Client: How does a nanobody grip a site where small hydrophobic patches lie among basic side chains and loops with exposed backbone? The target is the bacterial addiction module toxin RelE.

Its sequence is: MHIITRKRLEDFAQAHPDARVSLQHWFTIVRKSDYTSFVELRRTFPSADQVGQFTVFNIGGNKFRLIAAIHYNRKKLYIRHILTHTEYDRGTWRT

The starting nanobody is: QVQLQESGGGLVQPGGSLRLSCAASGFTFPSVFDYWVRQAPEKGLEWVSTIVVASGTTYYADSVKGRFTVSRDNAKNTLYLQMNSLKPEDAAQYYCAKEEKVSPHTSKEYRGQGTQVTVSS

Predicted starting complex, target first:
Amino acid sequence: MHIITRKRLEDFAQAHPDARVSLQHWFTIVRKSDYTSFVELRRTFPSADQVGQFTVFNIGGNKFRLIAAIHYNRKKLYIRHILTHTEYDRGTWRT
Amino acid sequence: QVQLQESGGGLVQPGGSLRLSCAASGFTFPSVFDYWVRQAPEKGLEWVSTIVVASGTTYYADSVKGRFTVSRDNAKNTLYLQMNSLKPEDAAQYYCAKEEKVSPHTSKEYRGQGTQVTVSS
Repeated sequence: MHIITRKRLEDFAQAHPDARVSLQHWFTIVRKSDYTSFVELRRTFPSADQVGQFTVFNIGGNKFRLIAAIHYNRKKLYIRHILTHTEYDRGTWRT
Repeated sequence: QVQLQESGGGLVQPGGSLRLSCAASGFTFPSVFDYWVRQAPEKGLEWVSTIVVASGTTYYADSVKGRFTVSRDNAKNTLYLQMNSLKPEDAAQYYCAKEEKVSPHTSKEYRGQGTQVTVSS
């Protein structure tokens, strides 16, 4: 899938160095994958959630959440937020 | 309860080979991801390779692709990294890591203590 954008990953990893490896791992798997549905995506990422129109990934175990809008037809993934577990639980990203 | 123990590091000449092992215990099978990371003194922590446990699909960093092979032995609960055509830039402390799904929405990441790989002419 085409990931939009890698800069958000790099910026987050700079601010949170302990996320860098997990984000590199996530990026490589998703970039080289061709998911057609959330069900198929969950076969690789079984802890991923569908929250409204967004897909939420666990990054670095339970430390971080990556929130994406995925267009399966166009094979594109838009990174909307990368948050700590605490920031995600507050729910402000929904607004 | 959960333990990861790396072995197989050592000193090798450029162009040489090493096979790293990671013995795992105390985990509920299957895990989601098994992977290798490395840290050299002048570099930050670098992701090396991942195996998706359910499918057996493997992924590699560009810097090691074609030279390294990640694999698992499910019966022994052991992760391997076959390293061929080693270069001085591959010298690092190598860590294995596992991601385990602990609930429908939650995972945990575990990392071993590492094994040293030294490449010198």

Consultant: It has to combine nonpolar packing with well-placed hydrogen bonds. Every structure here, and every gain, loss or tie, is computed rather than measured. Numbering runs sequentially along each chain, not by an antibody scheme. Changes are always in the binder, and each design is built on and compared with the best so far, the template.

Client: What does F33S do? In CDR1, F33 rests against target H25, I29, T44 and F45.

Consultant: It ranks far worse. Serine only grazes target T44, and binder W47 loses its packing against target Q24. Removing the ring probably leaves a hydrophobic patch uncovered.

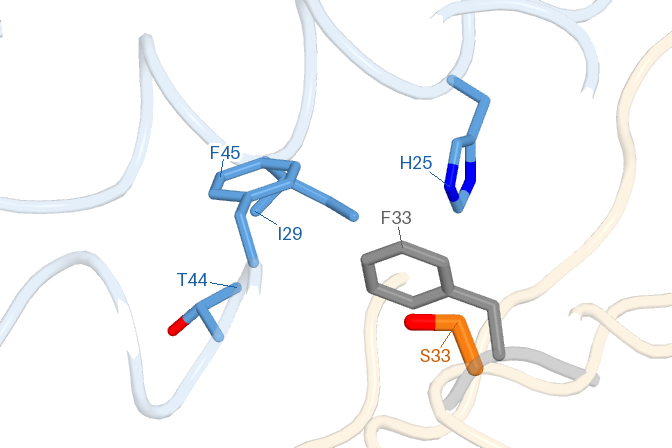
F33S beside target H25, I29, T44 and F45, with the old side chain gray, the new one orange and target residues blue. Throughout, dashed lines are the polar contacts of just the one model drawn; the discussion ignores those that don't recur across predictions.

Client: And V32I next door, where valine touches target P46?

Consultant: That ranks better and becomes the template. Isoleucine meets the same proline, and its extra carbon may cover the ring more fully.

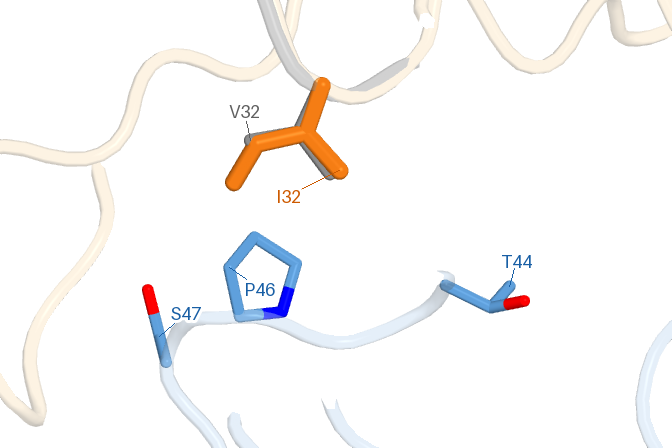
V32I with target T44, P46 and S47.

Client: What about F33I, replacing the ring that spans target H25, I29, T44 and F45?

Consultant: It is predicted to weaken binding greatly. Isoleucine keeps only H25, and the binder's CDR3 hydrogen bonds rearrange. Hydrophobicity without the ring's reach seems insufficient.

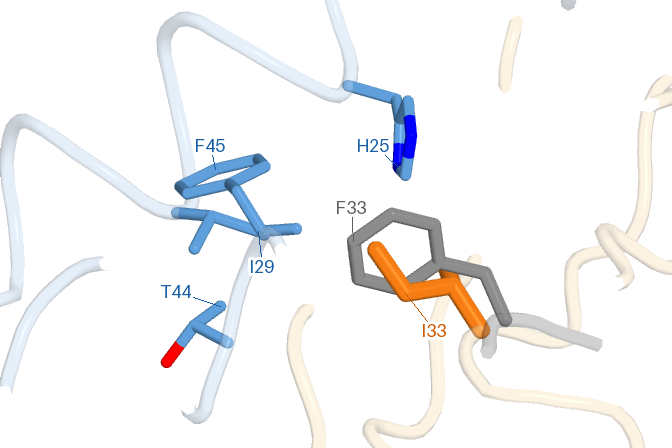
F33I with target H25, I29, T44 and F45.

Client: Suppose F33Q puts an amide against that same patch?

Consultant: The design ranks far worse. Glutamine hydrogen-bonds to target H25 and the T44 backbone, while binder W47 and Y59 lose some packing. Polar bonds apparently cannot repay the lost aromatic surface.

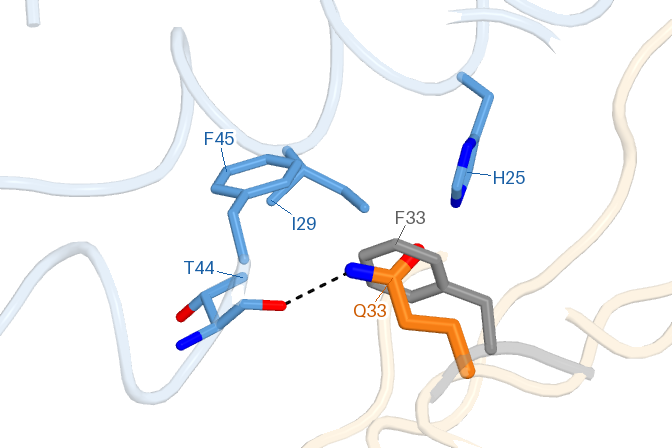
F33Q with target H25, I29, T44 and F45.

Client: How does F33I fare with Y59H? Besides the F33 patch, this involves CDR2, where Y59 lies across target T28, I29 and K32.

Consultant: The pair is predicted to destabilize the complex severely. Isoleucine now meets target P46, and histidine retains only target I29. Since F33I is already costly alone, the histidine's share is unclear.

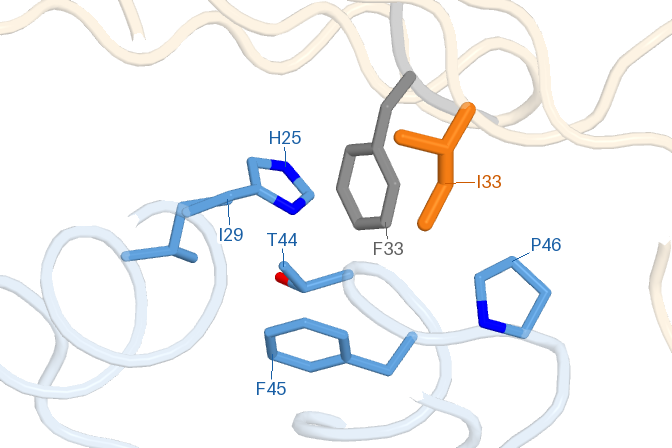
F33I with target H25, I29, T44, F45 and P46.

Client: What of K101L with S107T, in CDR3? K101 touches target P46, bonds to its backbone and sits near target R42. S107 shares a backbone hydrogen bond with target N62.

Consultant: This ranks better, and both changes enter the template. Leucine packs against target P46 and S47. Threonine keeps the N62 bond, touches target N58 and bonds to the target G61 backbone. Binder H105 also gains hydrogen bonds to the backbone of target S47 and A48. A better-seated loop or less charge repulsion could be responsible, but this design cannot separate the changes.

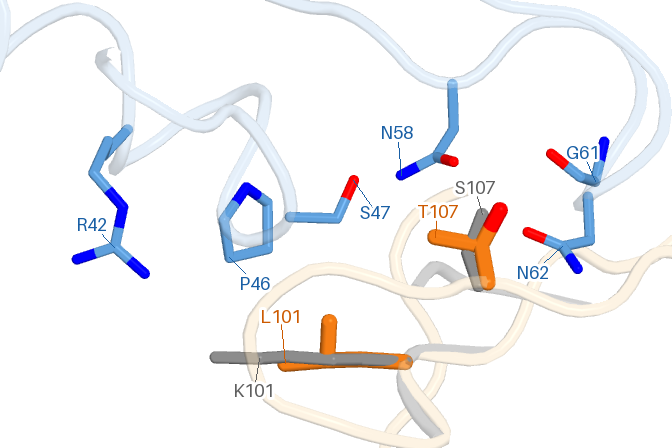
K101L and S107T with target R42, P46, S47, N58, G61 and N62.

Client: Then T107I, given that threonine engages target N58, G61 and N62?

Consultant: Binding is predicted to weaken. Isoleucine touches N58 and G61, but the hydrogen bonds to G61 and N62 vanish, as do binder H105's to target S47 and A48. A larger, nonpolar group probably unseats the loop.

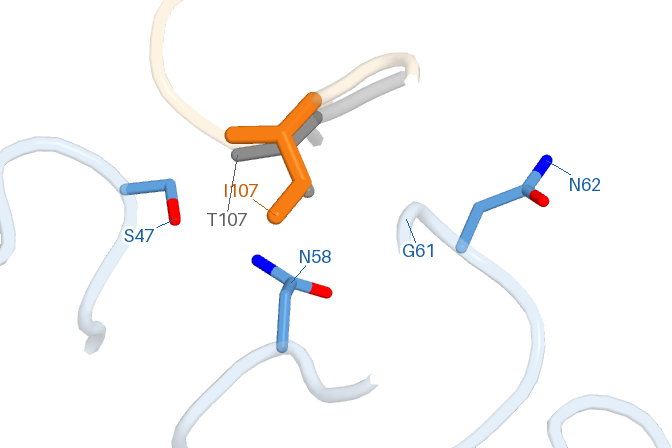
T107I with target S47, N58, G61 and N62.

Client: What happens with F33S plus E109S? F33 covers its patch around target H25, and E109 leans on target G60.

Consultant: It ranks far worse. Both serines make only glancing contact, and CDR3 loses other interactions. F33S could explain the drop, so this says little about E109.

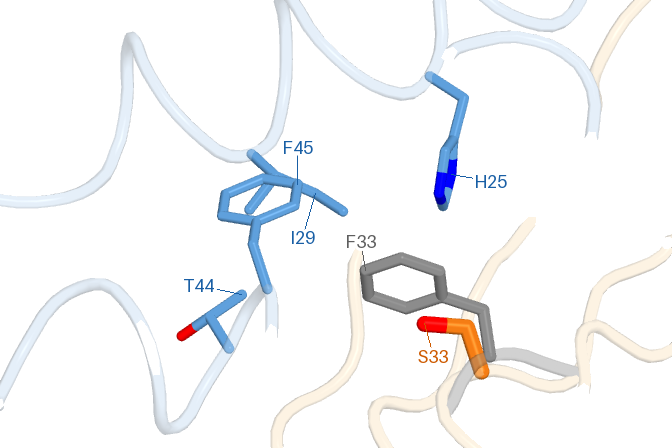
F33S with target H25, I29, T44 and F45.

Client: And T107S, returning to serine where threonine meets target N58, G61 and N62?

Consultant: The ranking is about the same, so the template keeps threonine. Serine preserves only the backbone bond to N62. Threonine's additional contacts thus seem to matter little, pointing to K101L as the likelier source of the earlier gain.

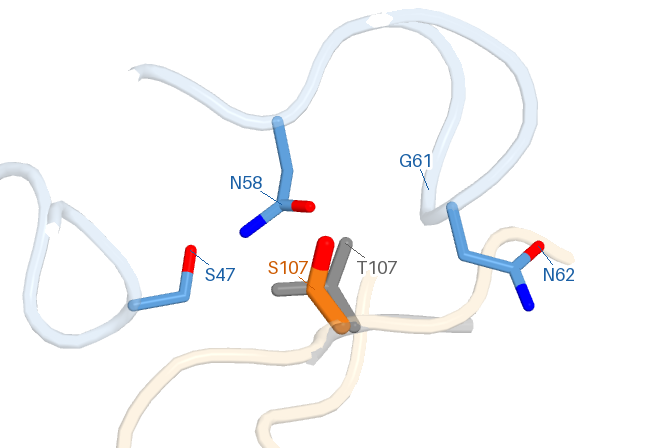
T107S with target S47, N58, G61 and N62.

Client: Binder P104 just brushes target R42, P46 and S47. What does P104R do?

Consultant: It is essentially neutral and is not kept. Arginine merely skims P46 and S47, although binder H105 gains a hydrogen bond to target D49. Position 104 appears peripheral.

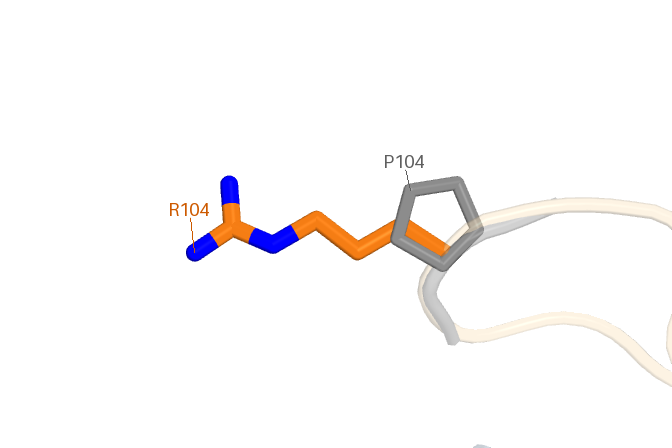
P104R, with no target residue near enough to draw.

Client: How about Y35F with Y59Q? Y35 hardly reaches target V21, while Y59 covers target T28, I29 and K32.

Consultant: Together they rank worse. Phenylalanine stays marginal, glutamine loses I29, and binder H105 loses its bond to target A48. The missing ring at 59 is a plausible cause, though neither change is isolated.

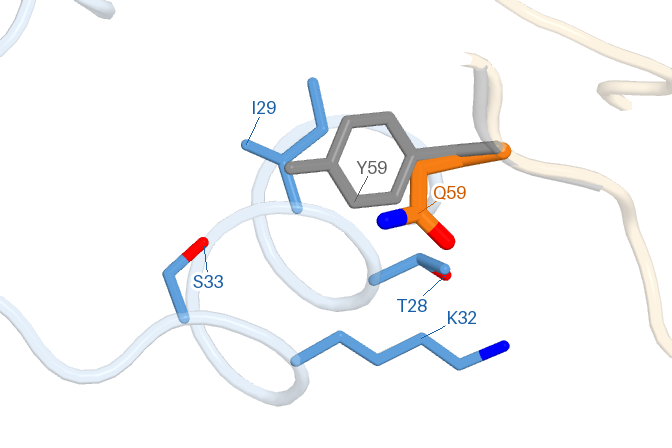
Y59Q with target T28, I29, K32 and S33.

Client: And Y35L alone, replacing that tyrosine at the fringe of target V21?

Consultant: It is predicted to stabilize the complex and joins the template. Leucine settles against target H25, which binder F33, W47 and T50 also contact. Its branched shape may fit there better than a flat ring.

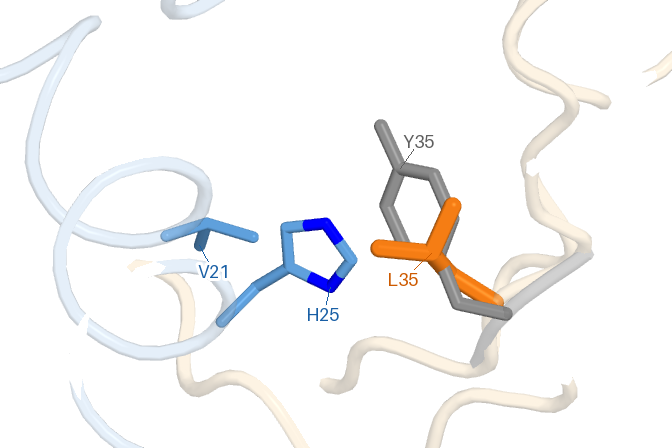
Y35L with target V21 and H25.

Client: Binder I32 sits on target P46. What follows from I32W?

Consultant: A worse ranking. Tryptophan keeps P46 and bonds to the target T44 backbone, but binder H105 loses its bonds to target S47 and A48, and binder T107 leaves target N58. The bulk may disturb CDR3's placement.

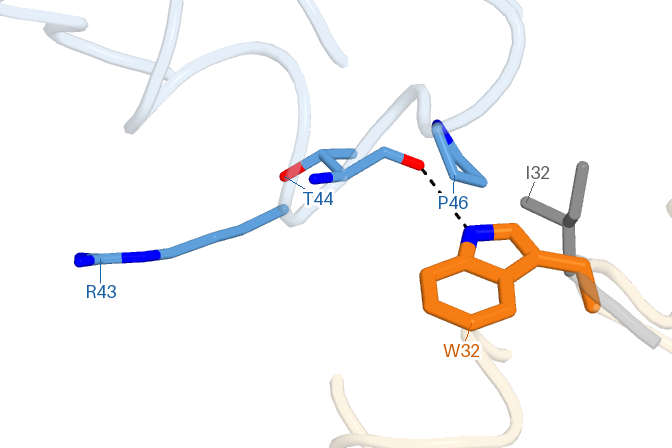
I32W with target R43, T44 and P46.

Client: What about Y59H with H105W? Y59 covers target T28, I29 and K32. H105 touches target D49 and hydrogen-bonds with target S47, A48 and N58.

Consultant: That ranks far worse, and the nanobody docks differently. Histidine 59 meets target H25, while tryptophan lies among target R6, L9, E10, L23, Q24 and F27, bonding to E10. Those contacts belong to another pose, which suggests that the pair fits the original one poorly.

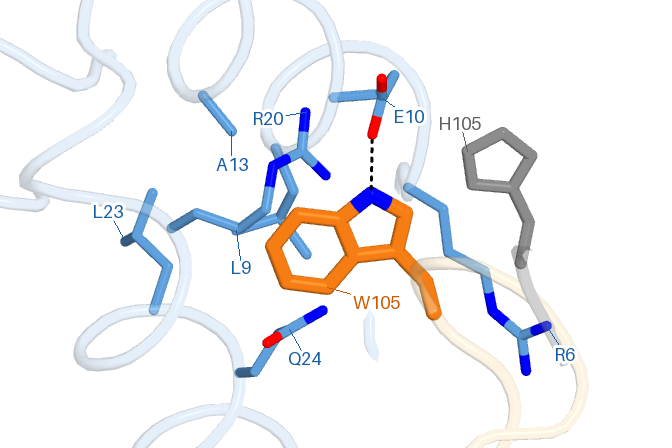
H105W, with the old binder overlaid on the new pose, near target R6, L9, E10, L23 and Q24.

Client: And L101R with P104R? Leucine lies against target P46 and S47, which the proline only brushes.

Consultant: Predicted binding is roughly unchanged, and the template stands. R101 touches P46 and bonds to its backbone, as lysine does, while R104 stays peripheral. R101 is tolerated near target R42, so charge relief alone is a doubtful explanation for the earlier gain.

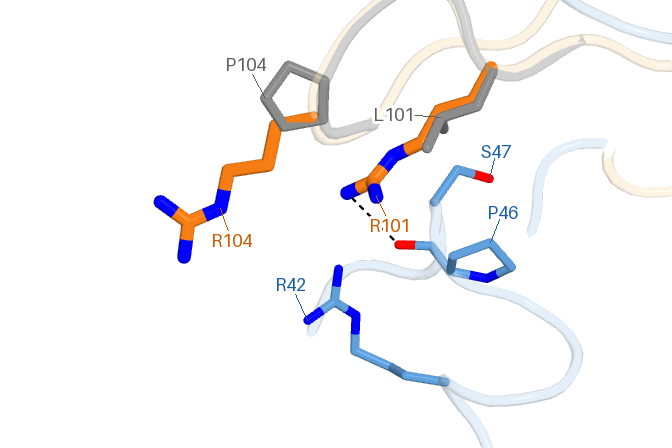
L101R and P104R with target R42, P46 and S47.

Client: What does T107Y do where threonine contacts target N58, G61 and N62?

Consultant: It is predicted to weaken binding sharply. Tyrosine touches N58 and G61 and bonds to the N58 backbone, but the N62 bond disappears, along with binder H105's bonds to target S47 and A48. As with isoleucine, size seems to be the trouble.

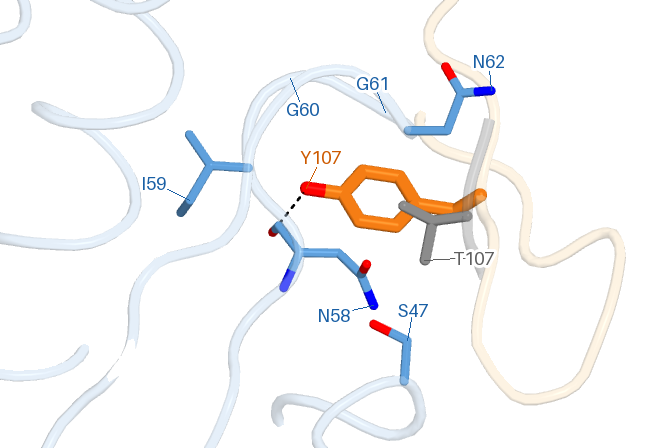
T107Y with target S47, N58, G61 and N62.

Client: How does Y59S with T106L compare? Y59 spans target T28, I29 and K32, and T106 touches target N62.

Consultant: It ranks far worse. Serine retains only T28, leucine gives up N62 for faint contacts nearby, and binder H105 and T107 also lose interactions. Either change could be responsible.

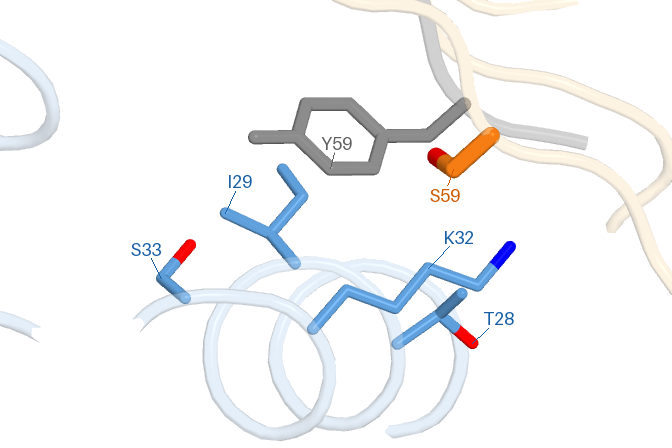
Y59S with target T28, I29, K32 and S33.

Client: And I32R, at the contact with target P46?

Consultant: It is predicted to destabilize the complex greatly. Arginine still touches P46, but CDR3 loses the same contacts as with I32W. A long, charged side chain may suit this nonpolar spot poorly, though the contacts do not explain the larger penalty.

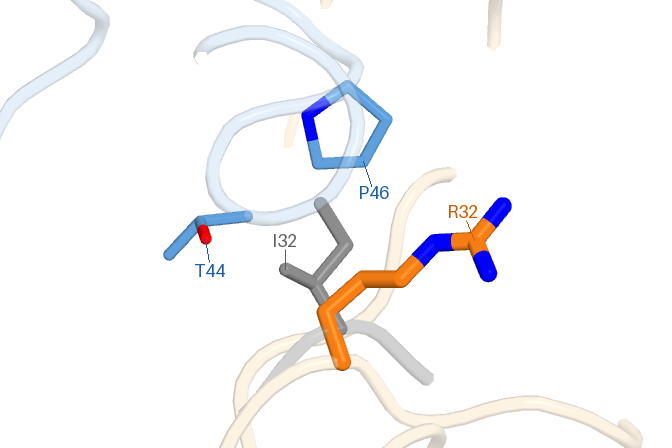
I32R with target T44 and P46.

Client: Which design is best overall?

Consultant: The template carrying V32I, Y35L, K101L and S107T. It ranks far better than the start, and its interface is predicted with confidence.

Its sequence is: QVQLQESGGGLVQPGGSLRLSCAASGFTFPSIFDLWVRQAPEKGLEWVSTIVVASGTTYYADSVKGRFTVSRDNAKNTLYLQMNSLKPEDAAQYYCAKEELVSPHTTKEYRGQGTQVTVSS

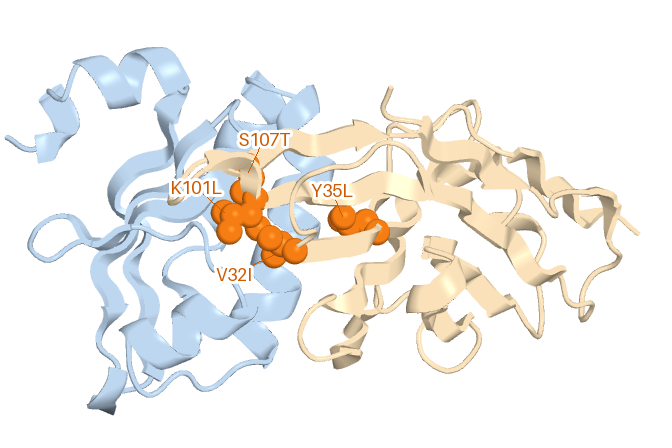
The final complex, with the target pale blue, the binder pale orange and side chains that differ from the start as orange spheres.

Client: So what does this target want from a binder?

Consultant: The predictions favor closely fitted nonpolar cover around target H25, I29 and P46: phenylalanine at binder position 33, isoleucine at 32 and leucine at 35. Binder V37, W47 and T50 add contacts along the target helix, though they are never varied. Tyrosine at 59 looks preferable, on evidence from paired changes only.

In CDR3, they favor a small polar residue at 107, serine or threonine, that preserves backbone pairing with target N62. Leucine at 101, histidine at 105 and threonine at 106 are reasonable but less certain choices, and 104 tolerates arginine. They disfavor losing the ring at 33, placing tryptophan or arginine at 32, and enlarging 107 beyond threonine, even when the replacement offers a new hydrogen bond.